# Editing an antibody Fv against a RelE/ParE family toxin

The target was a type II toxin-antitoxin system RelE/ParE family toxin from a Gammaproteobacteria bacterium.

Target sequence (residues named without a prefix): MSVEWEPSATAELVEHVVDYAERYDPVVAYRIYDDVRERAEILDDQPRLGRPGRVRGTREFVVTGTPFILVYQVESSTVRMLRVLHGHQQWPSD

Starting Fv (heavy chain H: and light chain L:, each numbered sequentially): VH: QVQLVESGGGVVQPGRSLRLSCAASGFTFSYYEMHWVRQTPDRGLEWVAIIYGGGGDTFYADSVKGRFTISRDNYKNTLYLQMNSLRAEDTAVYFCARESEDYFFNWAIGYWGQGTLVTVSS VL: DIQMTQSPSTLSASVGDRVTITCRASQSISKFLAWYQQKPGKAPKLLIYKAKNLYTGVPSRFSGSGSGTEFTLTISGLQPDDFVTYYCLQDIVLYTFGQGTKVEIK

Folding the sequences together gives this model.
Amino acid sequence: MSVEWEPSATAELVEHVVDYAERYDPVVAYRIYDDVRERAEILDDQPRLGRPGRVRGTREFVVTGTPFILVYQVESSTVRMLRVLHGHQQWPSD
Amino acid sequence: QVQLVESGGGVVQPGRSLRLSCAASGFTFSYYEMHWVRQTPDRGLEWVAIIYGGGGDTFYADSVKGRFTISRDNYKNTLYLQMNSLRAEDTAVYFCARESEDYFFNWAIGYWGQGTLVTVSS
Amino acid sequence: DIQMTQSPSTLSASVGDRVTITCRASQSISKFLAWYQQKPGKAPKLLIYKAKNLYTGVPSRFSGSGSGTEFTLTISGLQPDDFVTYYCLQDIVLYTFGQGTKVEIK
Repeated sequence: MSVEWEPSATAELVEHVVDYAERYDPVVAYRIYDDVRERAEILDDQPRLGRPGRVRGTREFVVTGTPFILVYQVESSTVRMLRVLHGHQQWPSD
Repeated sequence: QVQLVESGGGVVQPGRSLRLSCAASGFTFSYYEMHWVRQTPDRGLEWVAIIYGGGGDTFYADSVKGRFTISRDNYKNTLYLQMNSLRAEDTAVYFCARESEDYFFNWAIGYWGQGTLVTVSS
Repeated sequence: DIQMTQSPSTLSASVGDRVTITCRASQSISKFLAWYQQKPGKAPKLLIYKAKNLYTGVPSRFSGSGSGTEFTLTISGLQPDDFVTYYCLQDIVLYTFGQGTKVEIK
């Protein structure tokens, strides 16, 4: 399988990394982005590592060592990243 | 110098509650994810819970989910573990821990307190 | 759930020996494995992160290798302080420790 990121998921990751760097540890921003993407690549081989998601048909993968959760969908040849949530972020929005 | 000092351990009966505290110093507490890890002589180390710097993001091992609550007070530089509905298998030394600092932010658990003993027995 | 199995559970060796400890994951964890050392009555200390990277201040006689499901910690030239317990930790799906390997003096 391949791991593909929807533009909105990439944008959310960037937004969360920038926010993290501004509020907690500005030195780490660059490396969090790369680390999250690197860790997500395990889903290529093991698409069911995430738990069943809050939205039917999705799965959620906690990115260990970060407050981020990847919301993704397993397709026939693709693991598709849909969203990057903060751990307490409400989703889907009301 | 990073220092983590646990307290609040003791002997309690099954079904009771206990609250552990961890006083942190030597670093900017709110910047770091904090963990509880427990250890028994026969089962070794077991990760229990993590709380992220803002205090709202938490995750738990399946063995404690629904019974234990990790929390933090960033003003007091203190980490907490509220342990409810305690069972004999929760008997362990409980360590407060902070993620490591590294050139590439490996997020490994790198700094540990001395531990506090919790014994759950009738 | 990812299970981590270490082997051997106990290892006997002499000062100066080269020893290898193995950690096996129940499913692939890529390179997301750490090694810890724990002396009796003390908290664990991080040795290796991301399978092969030495943590700051760790002696170069410690090295890690592996990827996927099988990982090794190698200690080249055992010192007296190395006769303690070692744990692996997977950190890709939350955290799971191996059961530990005690290195004892022969």

Nothing was measured, and all structures and outcomes here came from computational prediction.

## Trial 1: H:W107F

The binder was altered by H:W107F, and its predicted grip on the target tightened. In CDR-H3, H:Trp107 had rested against Asp35 and Gly65. Phenylalanine kept those contacts and added Arg39 and Thr64, so the smaller ring probably fitted better between the target's helix and loop. This became the running best.

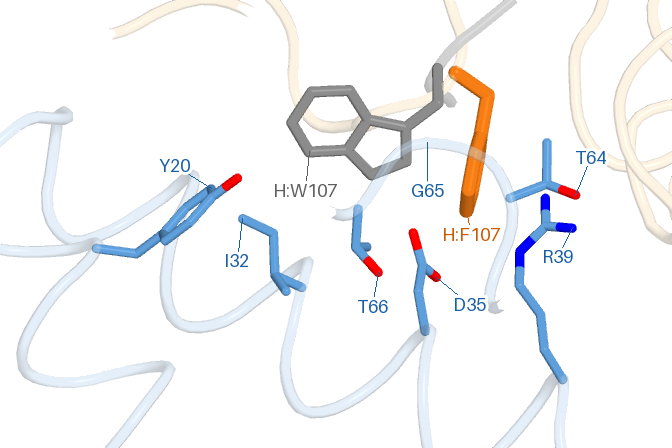
H:W107F near Asp35, Arg39, Thr64 and Gly65, with the old side chain gray, the new one orange and target residues blue. Here and below, any dashes link polar atoms that lie close in one sampled model; a bond that most other predictions lack is treated as absent in the text.

## Trial 2: L:I92L

The interaction made by the L:I92L variant lost predicted strength against the running best. L:Ile92, in CDR-L3, had packed against Arg39, Ile42 and Phe61, with its backbone hydrogen-bonded to Thr64. The leucine variant could not be placed reliably. Since the side chains are isomers, branching probably mattered more than size. The edit was dropped.

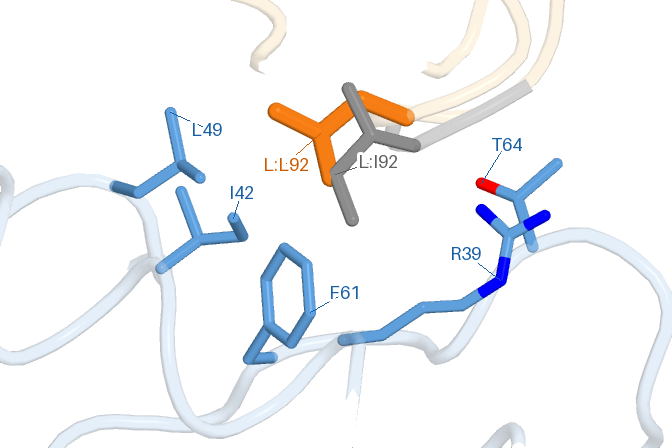
L:I92L beside Arg39, Ile42, Leu49, Phe61 and Thr64.

## Trial 3: L:S30L

Next to the running best, the L:S30L variant was predicted to bind about equally well. Serine and leucine both touched Ile42 from CDR-L1. Elsewhere, the H:Glu33–Tyr20 and H:Gly56–His88 hydrogen bonds and the L:Lys50–Glu38 salt bridge disappeared. Extra hydrophobic bulk apparently brought no net benefit, and serine stayed.

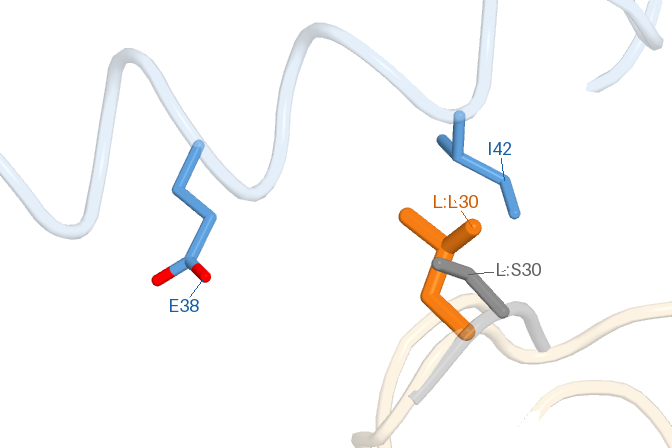
L:S30L with Glu38 and Ile42.

## Trial 4: L:D91A

With L:D91A, the binder's modelled grip loosened sharply. L:Asp91, in CDR-L3, had held Arg39 through a salt bridge and a backbone hydrogen bond. Alanine cannot pair with that positive charge, which may explain why no dependable pose emerged. The aspartate was retained.

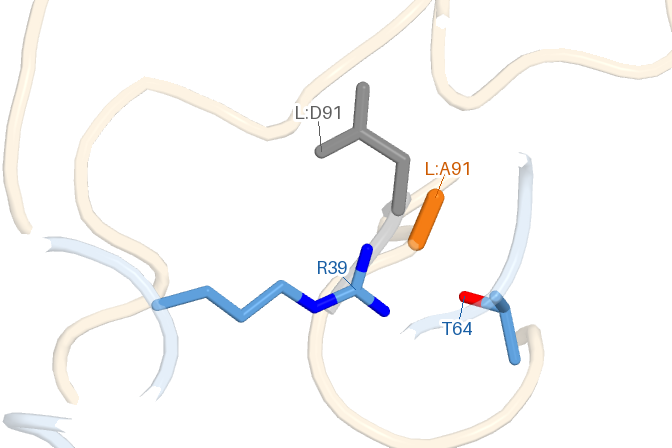
L:D91A with Arg39 and Thr64.

## Trial 5: H:Y31D

The H:Y31D interaction was computed to be weaker than that of the running best. In CDR-H1, H:Tyr31 had contacted Arg23 and made a backbone hydrogen bond to Tyr24, whereas aspartate found no stable partner. The binder shifted, with H:Tyr52 leaving Thr66 and touching Gly87. That movement made the cost hard to assign to any one contact, and the edit was discarded.

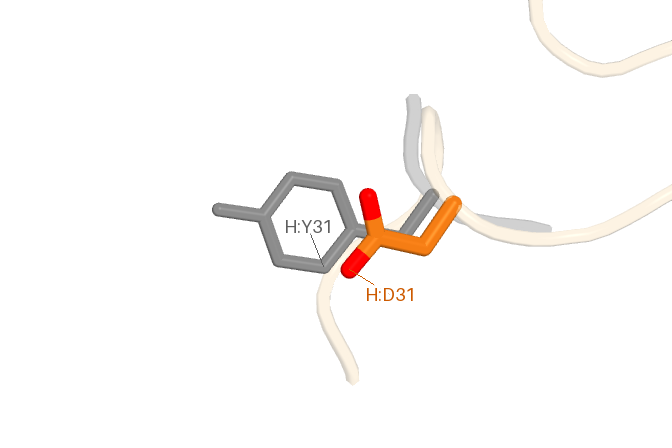
H:Y31D with the old binder overlaid on the new pose and no target residue near enough to draw.

## Trial 6: L:D91M

The L:D91M variant was predicted to bind far worse than the running best, and its position on the target was uncertain. Methionine offers more bulk than alanine but likewise cannot replace the salt bridge from L:Asp91 to Arg39. Similar results with small and large neutral residues suggested that the missing charge was responsible. Aspartate stayed.

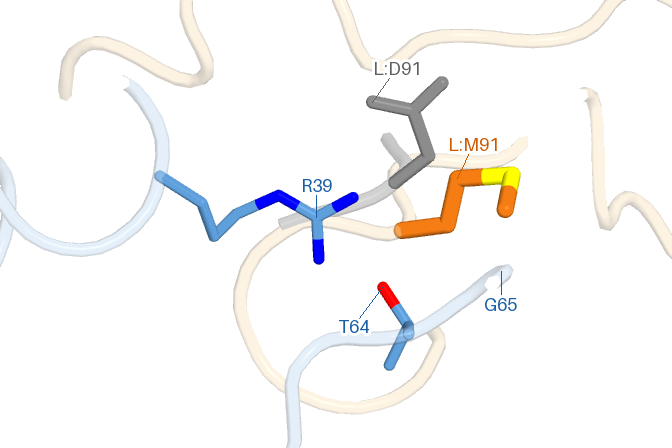
L:D91M near Arg39, Thr64 and Gly65.

## Trial 7: H:D57T

The edit H:D57T tightened the predicted grip. In the running best, H:Asp57 of CDR-H2 had lain against Gly87, and threonine reached Pro67 as well. A neutral side chain bearing a methyl group plausibly suited this loop surface better than a carboxylate, which is costly to strip of water. The edit was carried forward with H:W107F.

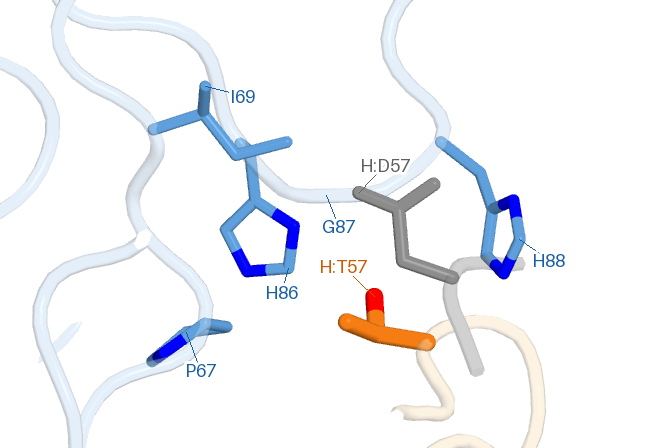
H:D57T among Pro67, Ile69, His86, Gly87 and His88.

## Trial 8: H:S30N/H:Y52N/L:D91Y

The H:S30N/H:Y52N/L:D91Y variant lost a great deal of predicted strength against the running best, and no trustworthy pose was found. H:Ser30, in CDR-H1, had only grazed Arg23. H:Tyr52, in CDR-H2, had covered Gly65, Thr66 and Pro67 and hydrogen-bonded to the Thr66 backbone. Removing the charge of L:Asp91 opposite Arg39 might have been enough, given the earlier trials, but the effects could not be separated. None was kept.

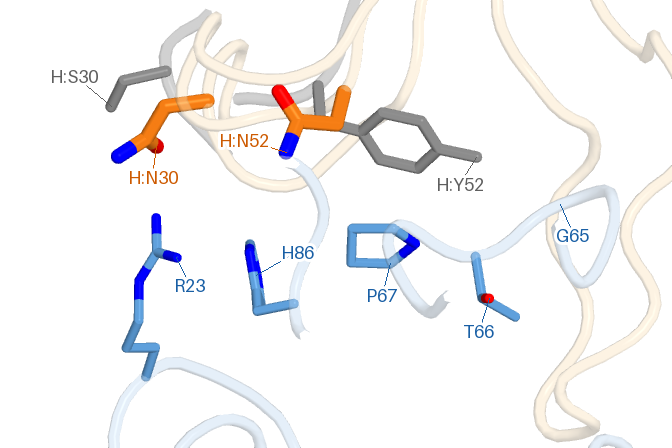
H:Y52N and H:S30N, overlaid on the earlier design's pose, with Arg23, Gly65, Thr66 and Pro67.

## Trial 9: L:I92L

Next to the running best, which now included H:Thr57, the L:I92L variant was predicted to bind far worse. Leucine kept Ile42 and Phe61 and reached Leu49, but gave up Arg39 and the backbone bond to Thr64. L:Asp91 switched its backbone bond from Arg39 to Thr64, while L:Phe32 and L:Lys50 lost Glu38. The altered branching seemed to unsettle neighbouring contacts along the helix, and isoleucine stayed.

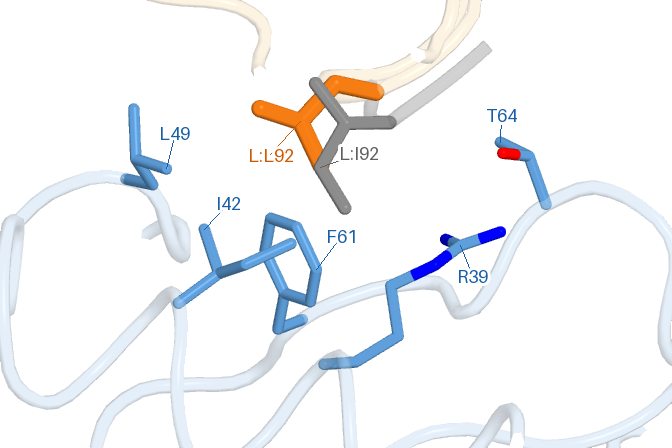
L:I92L among Arg39, Ile42, Leu49, Phe61 and Thr64.

## Trial 10: H:F105H

Changing the binder by H:F105H loosened its computed hold. H:Phe105, in CDR-H3, had nestled against Ile32, Gly65 and Thr66, while histidine merely brushed Val28, Arg31 and Asp35. The smaller, more polar ring was probably a poorer match for the nonpolar surface around Ile32. The edit was not adopted.

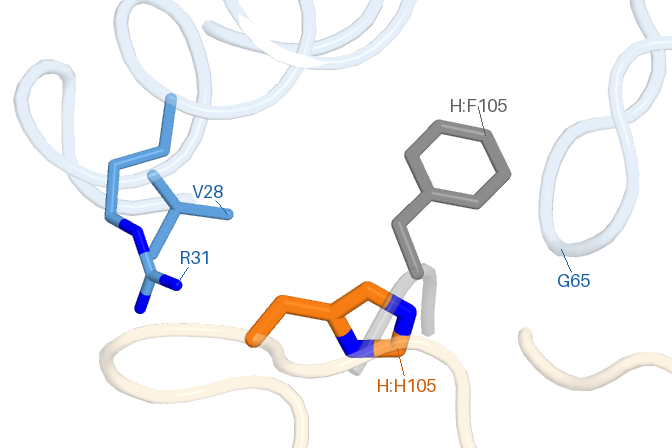
H:F105H near Val28, Arg31 and Gly65, with the old binder overlaid on the new pose.

## Trial 11: L:I92E

The modelled interaction of the L:I92E variant was far weaker than that of the running best, with no convincing pose. Arg39 might look like a partner for glutamate, but L:Ile92 had also sat against the hydrophobic Ile42 and Phe61. Glutamate probably offered neither the shape nor the nonpolar surface this spot preferred, and it was dropped.

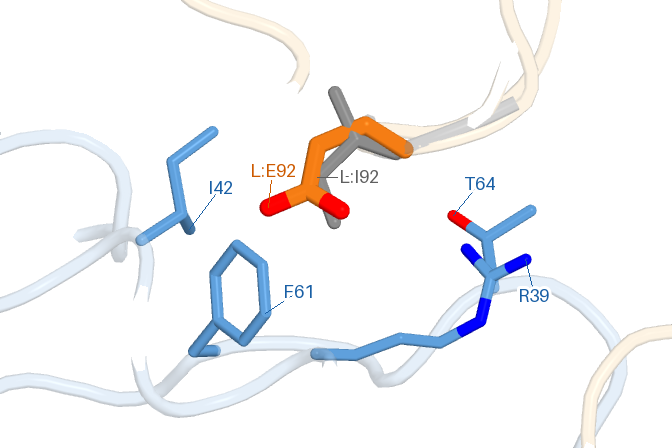
L:I92E, overlaid on the earlier design's pose, with Arg39, Ile42, Phe61 and Thr64.

## Trial 12: L:V93I

Compared with the running best, the L:V93I variant was expected to bind much worse. L:Val93, in CDR-L3, had touched Leu49, and isoleucine kept that contact while adding Phe61. The contacts did not explain the loss, although crowding by the extra carbon was one possibility. Valine was retained.

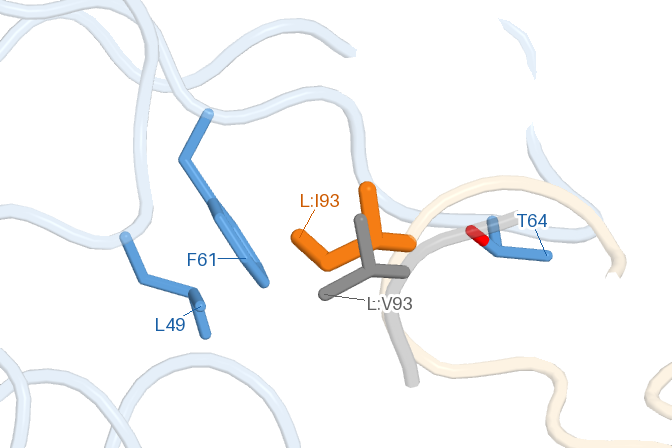
L:V93I beside Leu49, Phe61 and Thr64.

## Trial 13: H:Y52N/H:F105M/L:F32Y

The binder was altered by H:Y52N/H:F105M/L:F32Y, and its predicted grip slackened greatly, leaving the pose unresolved. The edits removed the H:Tyr52 ring from the Gly65–Pro67 loop and the H:Phe105 ring from Ile32. They also added a hydroxyl to L:Phe32, which had lain against Glu38 and Arg39 from CDR-L1. Lost aromatic packing was a plausible cause, but no single edit could be blamed. All were set aside.

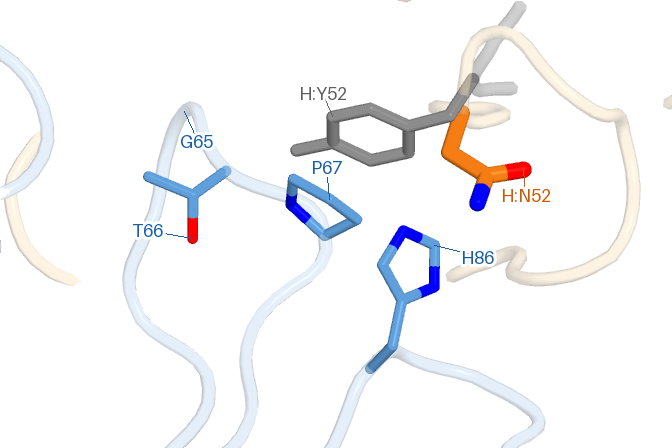
H:Y52N, overlaid on the earlier design's pose, with Gly65, Thr66, Pro67 and His86.

## Trial 14: H:Y31S/H:Y52F/L:S30R

The interaction made by the H:Y31S/H:Y52F/L:S30R variant gained a great deal of predicted strength over the running best. L:Ser30 had simply touched Ile42, but arginine formed salt bridges with Asp44 and Asp45 and a hydrogen bond to the Glu41 backbone. A long, positive side chain appeared well matched to this acidic end of the helix.

H:Phe52, lacking the hydroxyl that had bonded to Thr66, moved from Gly65 and Thr66 to Val62, Ile69 and Gly87 while keeping Pro67, a largely nonpolar setting. H:Ser31 gave up the tyrosine's contact with Tyr24 and only skimmed His88. Nearby, H:Thr57 gained Ile69 and a hydrogen bond to Arg54, and the H:Ser30 backbone bonded to His88. The credit could not be divided among the edits, and all were carried forward.

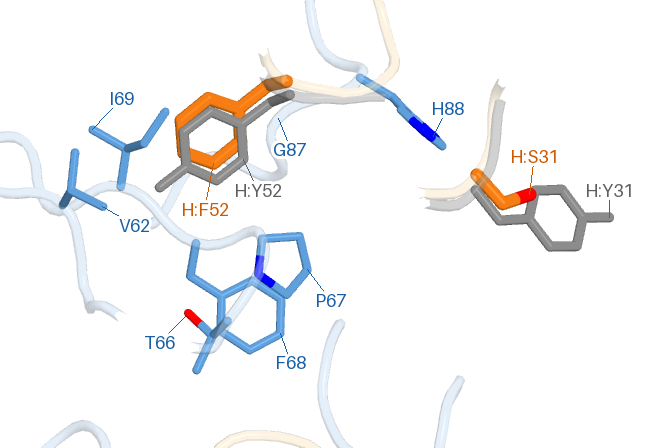
H:Y52F and H:Y31S with Val62, Pro67, Ile69, Gly87 and His88, the old binder overlaid on the new pose.

## Trial 15: L:I92L

Next to the new running best, the L:I92L variant was predicted to bind far worse. Of the isoleucine's partners Arg39, Ile42 and Phe61, leucine kept only Ile42. CDR-L1 also lost the L:Ser28–Gln46 and L:Arg30–Glu41 hydrogen bonds and the packing of L:Phe32 on Glu38. New contacts, including H:Tyr103 with Tyr24, evidently did not compensate. Isoleucine's shape again seemed important, and it stayed.

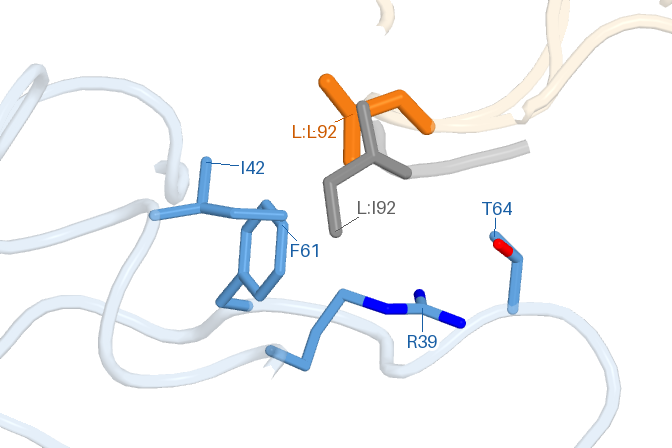
L:I92L with Arg39, Ile42, Phe61 and Thr64.

## Trial 16: L:F32L

With L:F32L, the computed grip loosened greatly, and the binder could not be placed with confidence. L:Phe32 had lain against Glu38 and Arg39. A flat ring can cover such long side chains in a way that leucine probably could not, despite being hydrophobic too. Phenylalanine was kept.

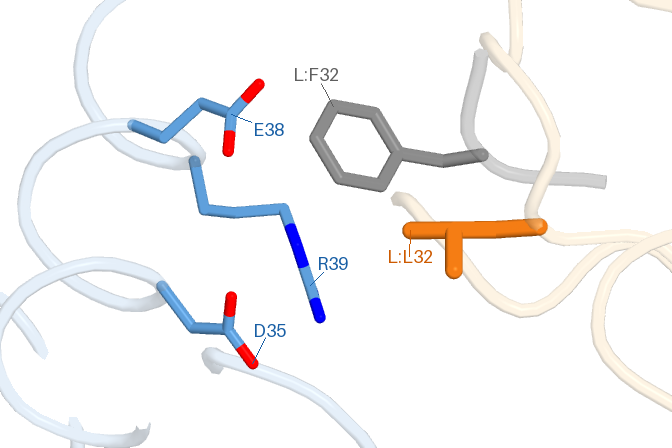
L:F32L facing Asp35, Glu38 and Arg39.

## Trial 17: H:G56I/L:R30L/L:F32Y

The H:G56I/L:R30L/L:F32Y variant lost much predicted strength against the running best. In CDR-H2, H:Gly56 had been in faint contact with Arg54, and isoleucine met Gln90 instead. L:Leu30 surrendered the arginine's bonds to Glu41, Asp44 and Asp45 and only grazed Glu38. L:Tyr32 stayed on Arg39 and hydrogen-bonded to Glu38, but the L:Asp91–Arg39 salt bridge, L:Ile92–Phe61 packing and L:Ser28–Gln46 bond vanished. The lost charge pairs probably contributed, though no edit was isolated. None was kept.

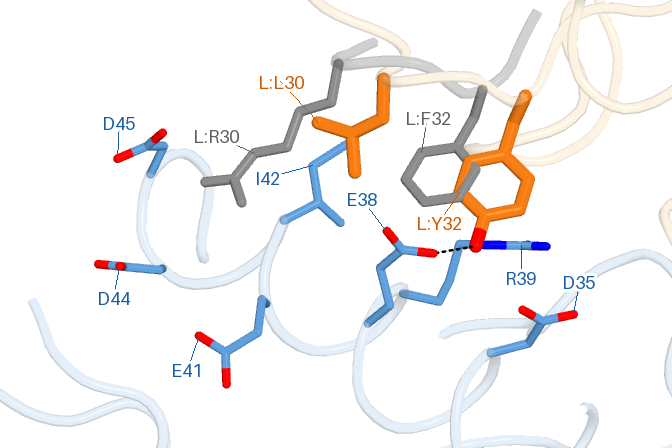
L:F32Y and L:R30L with Glu38, Arg39, Glu41, Asp44 and Asp45.

## The final design and what the target wants

The best design was that of trial 14, carrying H:Y31S/H:Y52F/H:D57T/H:W107F/L:S30R. It had a confidently modelled interface and was predicted to bind far better than the starting Fv.

Final sequences: VH: QVQLVESGGGVVQPGRSLRLSCAASGFTFSSYEMHWVRQTPDRGLEWVAIIFGGGGTTFYADSVKGRFTISRDNYKNTLYLQMNSLRAEDTAVYFCARESEDYFFNFAIGYWGQGTLVTVSS VL: DIQMTQSPSTLSASVGDRVTITCRASQSIRKFLAWYQQKPGKAPKLLIYKAKNLYTGVPSRFSGSGSGTEFTLTISGLQPDDFVTYYCLQDIVLYTFGQGTKVEIK

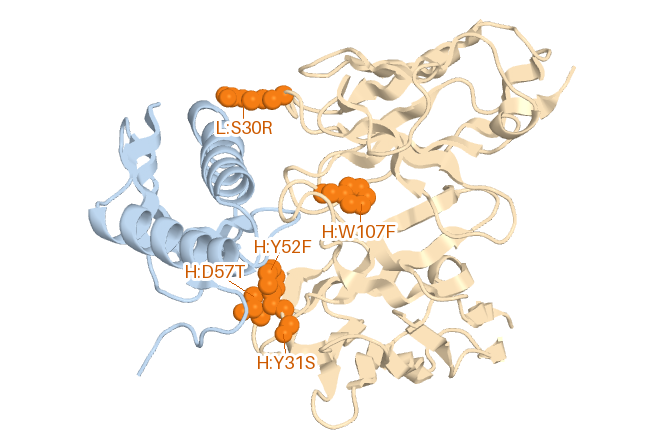
The whole final complex, with the target pale blue, the binder pale orange and the side chains changed from the start as orange spheres.

The predictions favored a close-fitting light chain around the target's Arg39. That meant an acid at L:91, isoleucine at L:92 against Ile42 and Phe61, valine at L:93 against Leu49, and phenylalanine at L:32 across Glu38 and Arg39. Positive side chains complemented the rest of the helix, with L:Lys31 at Glu38, L:Lys50 at Asp35 and Glu38, and L:Arg30 at Asp44 and Asp45. The lysines were never varied, and the arginine arrived with other edits.

On the heavy chain, the predictions favored neutral residues over Val62, Pro67, Ile69 and Gly87: threonine at H:57 and, as part of a combination, phenylalanine at H:52. Phenylalanine also beat tryptophan at H:107 and histidine at H:105, although neither position was a prominent contact in the final pose.

The predictions disfavored neutralizing L:Asp91, putting an acid at L:92 or H:31, and removing the ring at L:32. Even the conservative-looking L:I92L and L:V93I were costly, suggesting that this part of the target wants a precise shape as well as a hydrophobic surface.